The target is a DUF4174 domain-containing protein from Algoriphagus.

Target sequence: MNWLIAFVFMSLFQKDCVPEDLLWKHRILIYTGEGDFSAWLSEDLAKDLTTRKLLYFQFREYKLRNSNFKEPIQSVAFLRKLELDPTVKEKWVLIGLDGGIKNSGIGTPTPAAIFRIIDAMPMRQFEIRPGDK

Starting minibinder sequence: PSFAELLEALERAHASADHPEVRRRLRRVVKLARDVLNSGEEVSSESVPEVFRQLADARDAARRLKSKSYEPISKIIDEWV

Predicted starting complex, target first:
């Protein structure tokens, strides 16, 4: 393999993902806080996450703790989406396929609550039943 | 809301577009949406996201060109996505 091709290939694999790289591919949950996030980590949830194109990113103390996304990310770019003010220590945002914030809240989000928000989206309803007009 | 209602909203946005470049982009979006509606039961998983990707491109063009179409396009995206 010539050196130029190897250099381009390695550069592509070393680039850290930002939220804009996921547009029209994934919905994104970003959470920061000390709450119990263990429900999100269950392997039983994997199919429900995949069918909704949903990635989660759990931060604690400005560091990524858990995610179902397997590539490196630019944590600052994801944390910026939370739009934290100095008095807020626990917050989540749900980002739609278009990169817009669709909902946000204080406290620890549950998978059921987030799935309910996603499943109410007309785009999600067409993903489930594309023949419905 | 139904996909037929989405198509009607897209057609209205296209018809009232005030900028030629935005109008051309909206015509493309309307064509894609019609193709989805006419496909019946063989809608691919990529067809509907592509309609909205193209619509977002039209929204971004409308913002850059200061077109009055920015707001109605954004409203459609926010309602459906």
């Amino acid at each position: 393999m010539n050196w130029l091709i190897a250099f381009v290939f390695m550069s592509l694999f070393q680039k850290d993902c930002v939220p804009e790289d996921l547009l029209w591919k994934h919905r994104i949950l970003i959470y920061t806080g000390e709450g119990d996030f263990s429900a999100w980590l269950s392997e039983d949830l994997a199919k429900d996450l995949t069918t909704r194109k949903l990635l989660y990113f759990q931060f604690r103390e400005y560091k990524l703790r858990n995610s179902n996304f397997k590539e490196p990310i630019q944590s600052v770019a994801f944390l910026r989406k939370l739009e934290l003010d100095p008095t807020v220590k626990e917050k989540w945002v749900l980002i739609g396929l278009d990169g817009g914030i669709k909902n946000s809240g204080i406290g620890t989000p549950t998978p059921a609550a987030i799935f309910r928000i996603i499943d109410a989206m007309p785009m999600r309803q067409f993903e489930i039943r594309p023949g419905d007009k | 809301p139904s996909f037929a209602e989405l198509l009607e909203a897209l057609e209205r946005a296209h018809a009232s577009a005030d900028h030629p470049e935005v109008r051309r982009r909206l015509r493309r979006v309307v064509k894609l949406a019609r193709d989805v509606l006419n496909s019946g039961e063989e809608v691919s998983s990529e067809s509907v996201p592509e309609v909205f990707r193209q619509l977002a491109d039209a929204r971004d063009a409308a913002r850059r060109l200061k077109s009055k179409s920015y707001e109605p396009i954004s409203k459609i995206i926010d309602e459906w996505v």

All structures and binding outcomes here are computational estimates, and none has been measured.

## Variant 1

Are F to K at position 3 and W to L at position 80 likely to hurt binding relative to the starting binder, our first reference? Yes, the predicted loss is large. In the reference, F3 rests on target F126, while W80 lies against target P122 and shares a backbone hydrogen bond with target M123. The variant cannot be placed reliably, perhaps because this nonpolar patch needs one or both aromatic rings.

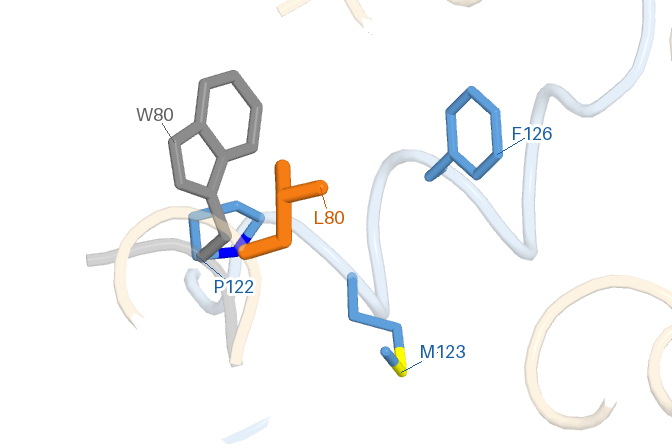
W to L at position 80 beside target P122, M123 and F126, with the old side chain gray, the new one orange and target residues blue. Only one of the repeated predictions is pictured each time, with dashes for its possible hydrogen bonds; the text counts only contacts that most of the models share.

## Variant 2

Does the binder attach better with R to A at position 53, A to N at 56 and E to K at 79? No, it is predicted to attach far less well. N56 gains contact with target W24, but A53 nearly loses it, and K79 only grazes target P122, as E79 did. Arginine's long side chain may cover the tryptophan ring in a way asparagine cannot replace.

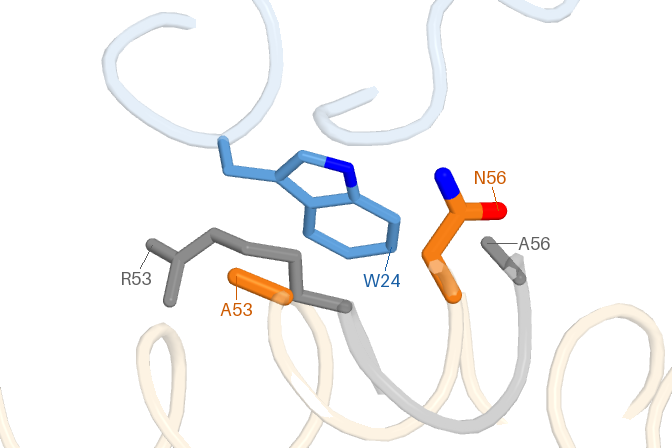
R to A at position 53 and A to N at 56, with target W24.

## Variant 3

Suppose we make L to G at position 37, V to Q at 48 and E to K at 79. Is the binder poorer? Yes, the model rates it poorer. G37 loses leucine's packing and hydrogen bond with target K133, Q48 shifts from target M123 to F126, and K79 remains peripheral. A flexible glycine in helix 2 or a polar amide among nonpolar groups could each be costly.

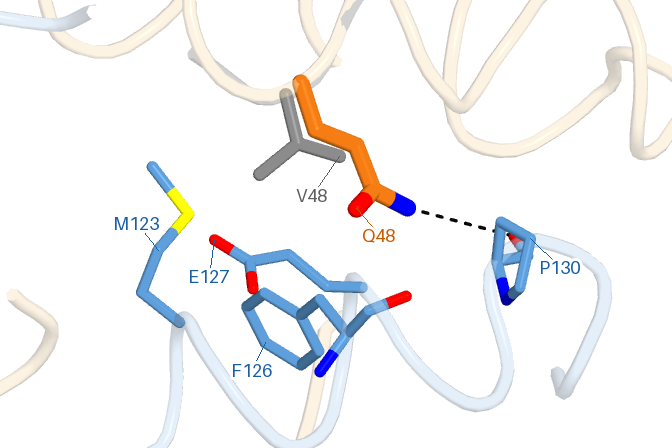
V to Q at position 48, with target M123, F126, E127 and P130.

## Variant 4

Would F to H at position 3 and A to V at 4 change binding? Yes, it is expected to weaken. H3 still meets target F126, though with a smaller, more polar ring that may suit it less. V4 loses alanine's faint touch on target K133. Binder L37 also stops packing there, while binder A56 settles against target W24.

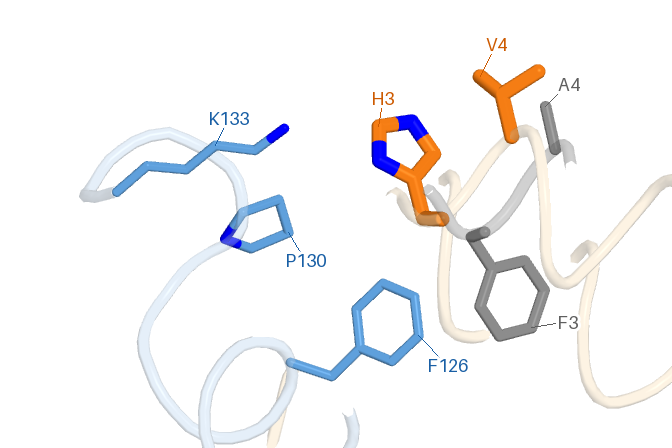
F to H at position 3 and A to V at 4, with target F126, P130 and K133.

## Variant 5

Are L to E at position 37, E to I at 79 and W to Y at 80 likely to hurt? No, predicted binding stays about the same. Y80 keeps tryptophan's contacts with target P122 and M123 and adds F126, suggesting that another aromatic ring can serve here. E37 largely lets go of target K133, and I79 hardly reaches target P122. Gains and losses may cancel, and the reference stands.

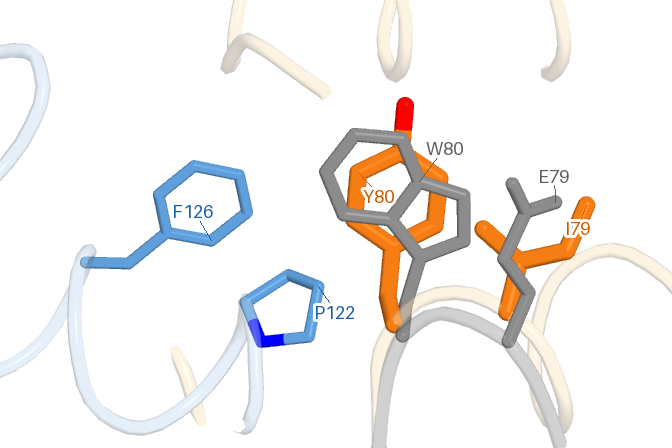
W to Y at position 80 and E to I at 79, with target P122 and F126.

## Variant 6

Does attachment improve after R to W at position 53, R to Y at 59 and V to S at 81? No, it is computed to be much worse, with no trustworthy bound arrangement. The substitutions remove one arginine from target W24 and another from near the acidic target D98. They also put a small polar serine where valine nestles among target W24, L97 and D98. Any of these could contribute.

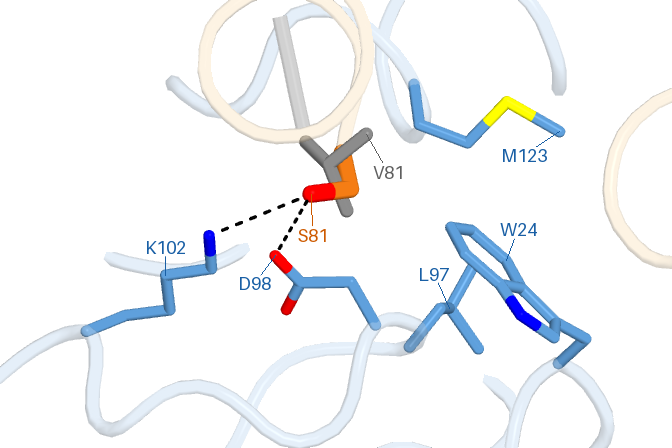
V to S at position 81, with target W24, L97, D98, K102 and M123.

## Variant 7

Suppose the binder carries A to I at position 4 and F to Y at 52. Is it poorer? Yes, far poorer in the prediction, which finds no convincing way to dock it. A4 only skims target K133, whereas F52 packs against target W24 and M123. Tyrosine's hydroxyl may fit badly there, although the bulkier I4 could also be responsible.

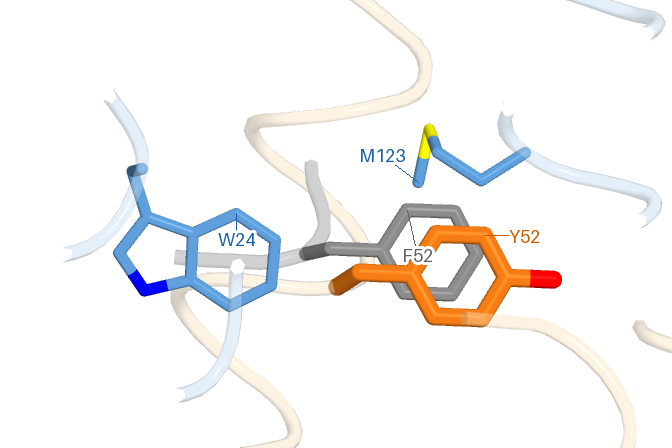
F to Y at position 52, with target W24 and M123.

## Variant 8

Would A to E at position 4, G to A at 40 and V to M at 81 make a difference? Yes, modelled binding is weaker. E4 stays marginal at target K133, and A40 loses glycine's slight contact with it. M81 keeps target W24 and D98 but exchanges L97 for M123. Methionine is still nonpolar, so its length may matter, or the loop may prefer glycine at 40.

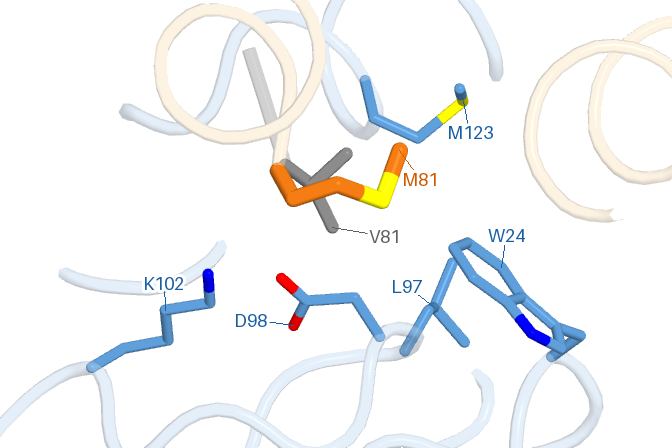
V to M at position 81, with target W24, L97, D98, K102 and M123.

## Variant 9

Are E to A at position 46 and E to F at 79 likely to do harm? No, the predicted interaction is essentially unchanged. Position 46 has no lasting target contact before or after, and position 79 still just brushes target P122. Both seem too peripheral in this arrangement to matter, and neither substitution is kept.

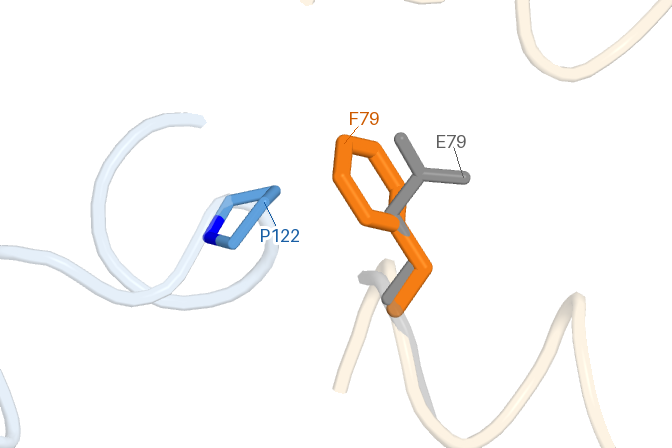
E to F at position 79, with target P122.

## Variant 10

Does the binder hold on better with G to Y at position 40 and V to E at 81? No, its predicted hold is much weaker. Y40 loses the light touch on target K133. E81 leaves target W24 and D98, forms a salt bridge with target R27 and hydrogen-bonds to the target's L97 backbone. These new bonds may not repay the cost of burying a charge or of replacing the loop glycine.

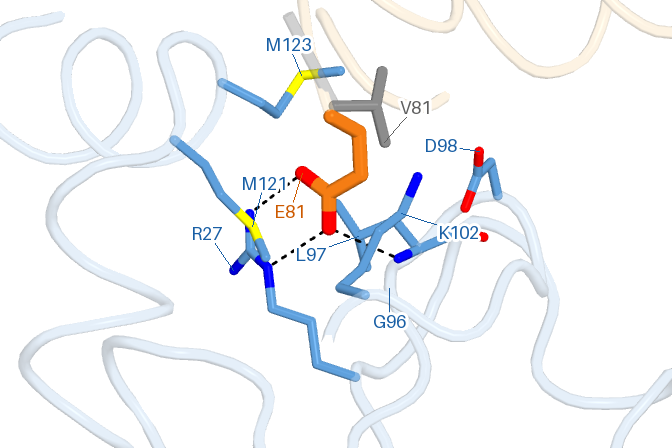
V to E at position 81, with target R27, G96, L97 and M121 among its neighbors.

## Variant 11

Suppose we combine S to A at position 45, F to L at 52 and E to F at 79. Is the binder poorer? No, it is predicted to be better, and all three substitutions enter the new reference. A45 gains contact with target E127, L52 keeps target W24 and M123, and F79 now lies against target P122. Binder P49 also meets target M123, and binder E46 pairs with target K53.

The smaller leucine may let helix 3 sit closer, though no substitution is tested alone. Since F79 brings no apparent gain in variant 9, any benefit from it probably depends on its partners.

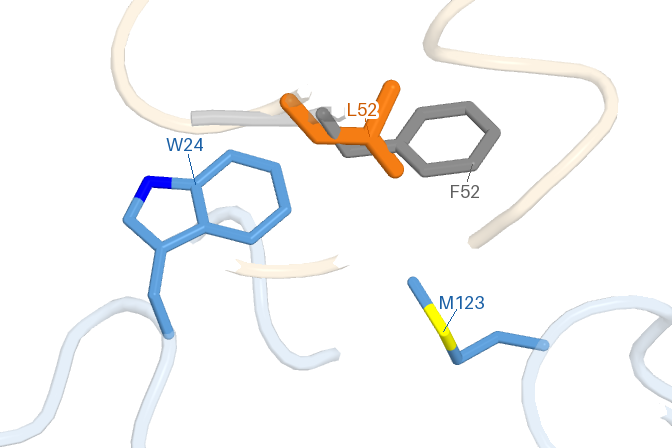
F to L at position 52, with target W24 and M123.

## Variant 12

Would L to I at position 37 and F to P at 79 alter binding? Yes, the computed weakening is large. I37 loses target K133, and P79 only skirts target P122 and M121. The binder shifts, gaining salt bridges to target D98 and K102 but losing the backbone hydrogen bonds from its F3 and A4 to target K133. Proline, which lacks a backbone NH, may distort helix 4.

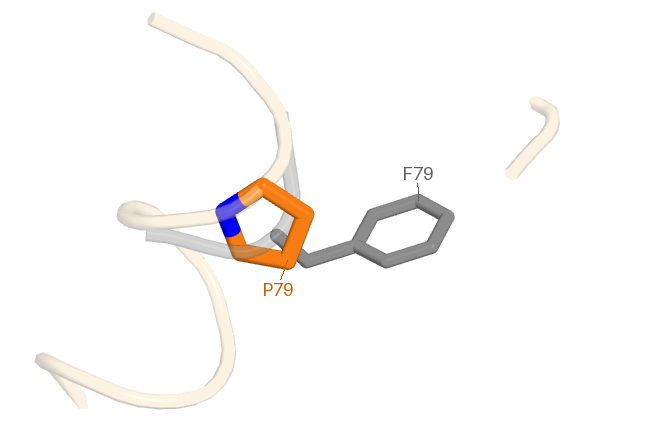
F to P at position 79, with the old binder laid onto the new pose and no target residue near enough to draw.

## Variant 13

Are S to T at position 2, L to I at 52 and V to E at 81 likely to hurt? Yes, severely in the model, which leaves the binder's placement uncertain. In the reference, S2 hydrogen-bonds to the backbone of target K133, and L52 and V81 both contact target W24. Glutamate at 81 again accompanies a large loss, but isoleucine's branching near the backbone could also spoil the fit at 52.

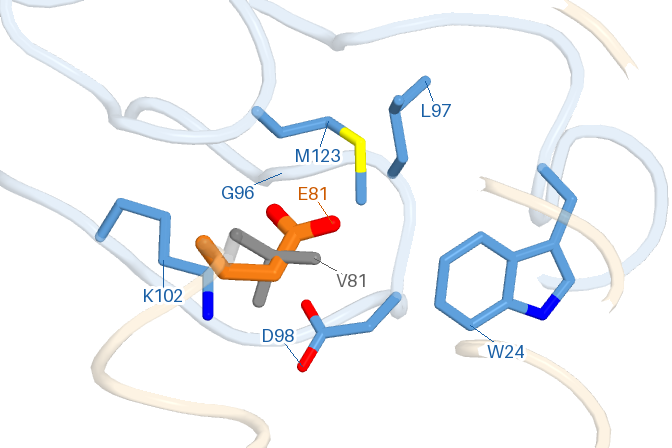
V to E at position 81, with target W24, L97, D98 and K102 among its neighbors.

## Variant 14

Does the binder attach better after H to R at position 19 and P to Q at 49? Yes, predicted attachment improves, and the reference takes both substitutions. Position 19 has no steady target contact either way, so Q49 is the likelier cause. Proline packs only on target M123, whereas glutamine also packs on target W24 and hydrogen-bonds to its backbone and to target K53. Its amide can both donate and accept hydrogen bonds, which suits these partners.

Binder R59 also gains a salt bridge to target D98, while binder E46 loses its own to target K53.

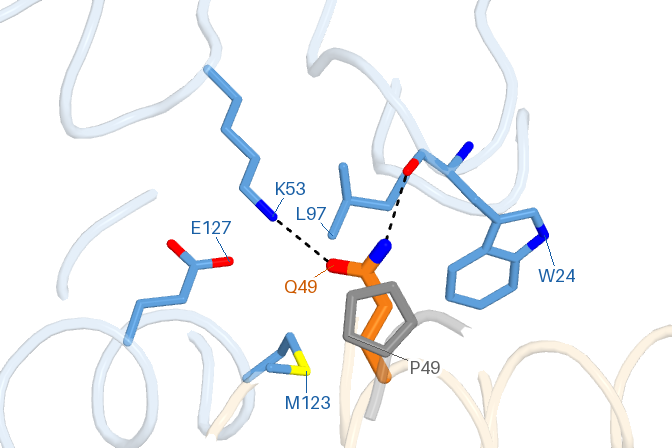
P to Q at position 49, with target W24, K53, L97, M123 and E127.

## Variant 15

Suppose V to E at position 43 and V to K at 81 are present. Is the binder poorer? Yes, it is expected to be much poorer, and no dependable complex emerges. In the reference, V43 packs on target F126 and K133 and shares a backbone hydrogen bond with target G131, while V81 contacts target W24, D98 and M123. Long, charged side chains probably fit poorly in one or both places.

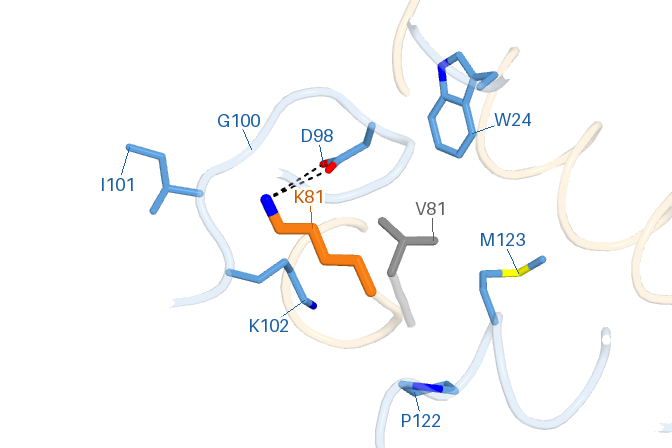
V to K at position 81, with target W24, D98, K102 and M123 among its neighbors.

## Variant 16

Would F to W at position 3, Q to Y at 49 and R to P at 59 affect binding? Yes, it is predicted to be far weaker. W3 nearly loses target F126. Y49 hydrogen-bonds to target E127 but gives up glutamine's bonds to target W24 and K53. P59 loses the salt bridge to target D98 and may bend helix 3. With three sites disturbed, the blame cannot be assigned to one.

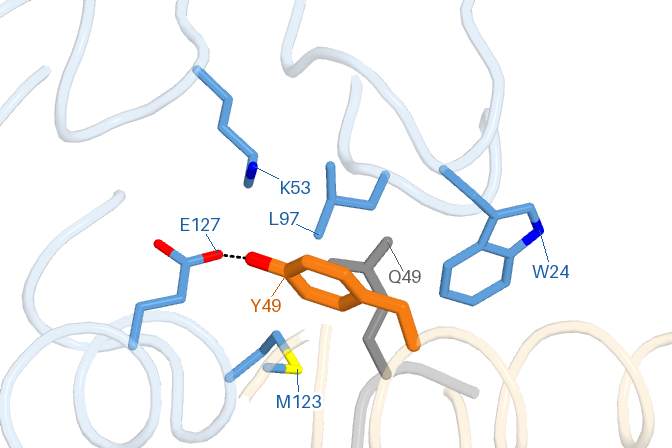
Q to Y at position 49, with target W24, K53, L97, M123 and E127.

## Variant 17

Are D to E at position 78 and V to I at 81 likely to hurt? Yes, computed binding falls. E78 escapes the like charge of target D98 but loses aspartate's salt bridge to target K102. I81 keeps valine's contacts and adds target L97, while binder F3 slips off target F126. Each substitution adds just one carbon, suggesting a closely fitted end of the chain.

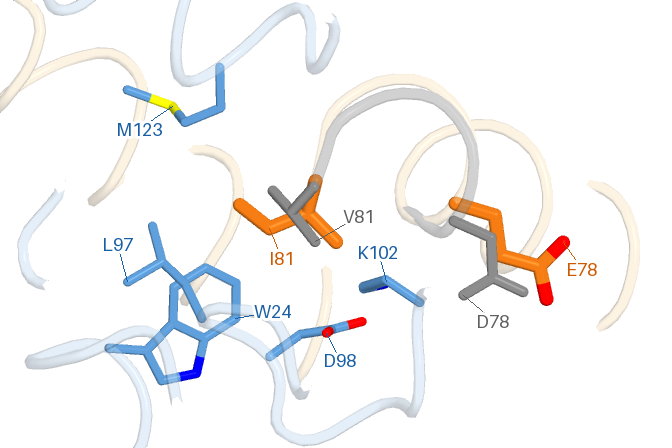
V to I at position 81 and D to E at 78, with target W24, L97, D98, K102 and M123.

## Variant 18

Does attachment improve with E to R at position 42 and A to D at 45? No, the prediction is about as before, so the reference stays. Position 42 moves its contact from target P130 to G131, and D45 packs on target F126 and E127 just as alanine does. Both sites may be exposed enough to tolerate a change of charge.

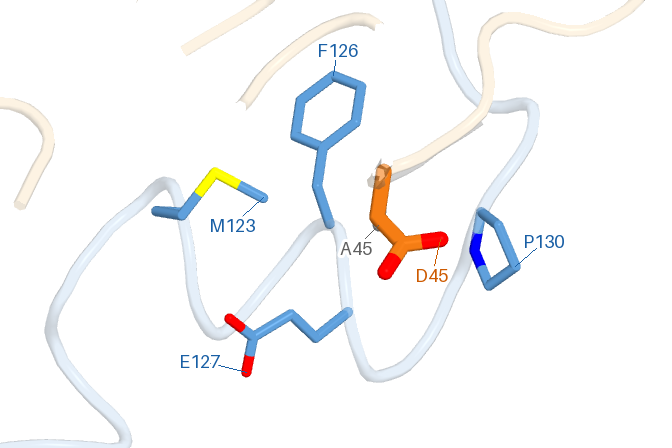
A to D at position 45, with target M123, F126, E127 and P130.

## What the target wants

The best design is variant 14, which carries R19, A45, Q49, L52 and F79. Its modelled interface is confident, and it is predicted to bind far better than the starting binder.

Final sequence: PSFAELLEALERAHASADRPEVRRRLRRVVKLARDVLNSGEEVSAESVQEVLRQLADARDAARRLKSKSYEPISKIIDFWV

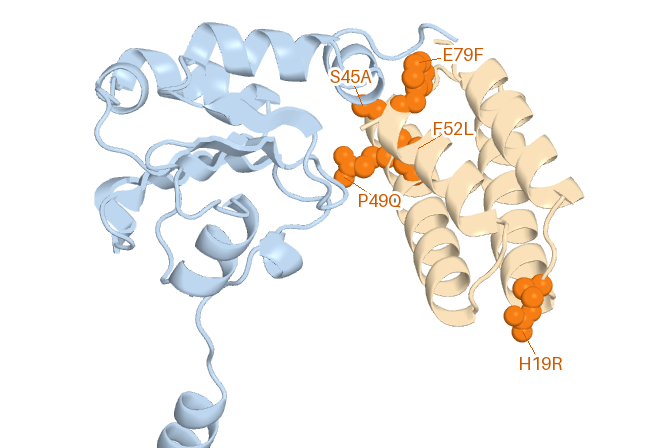
The final complex, with the target pale blue, the binder pale orange and side chains that differ from the start as orange spheres.

The predictions favor nonpolar cover for the target's W24, P122, M123 and F126. On the binder, that means phenylalanine at 3, tryptophan or possibly tyrosine at 80, leucine at 52 and compact valines at 43, 48 and 81, with F79 and R53 adding packing. They also favor well-placed polar groups: binder Q49 bonding to target W24 and K53, binder R59 pairing with target D98, and binder D78 with target K102. Binder positions 42 and 45 appear more forgiving.

The predictions disfavor every replacement tried for V81, especially polar or charged ones, along with tyrosine or isoleucine at 52, replacing F3 or G40, and proline at 59 or 79. Because substitutions always come in groups, these preferences remain inferences about individual positions.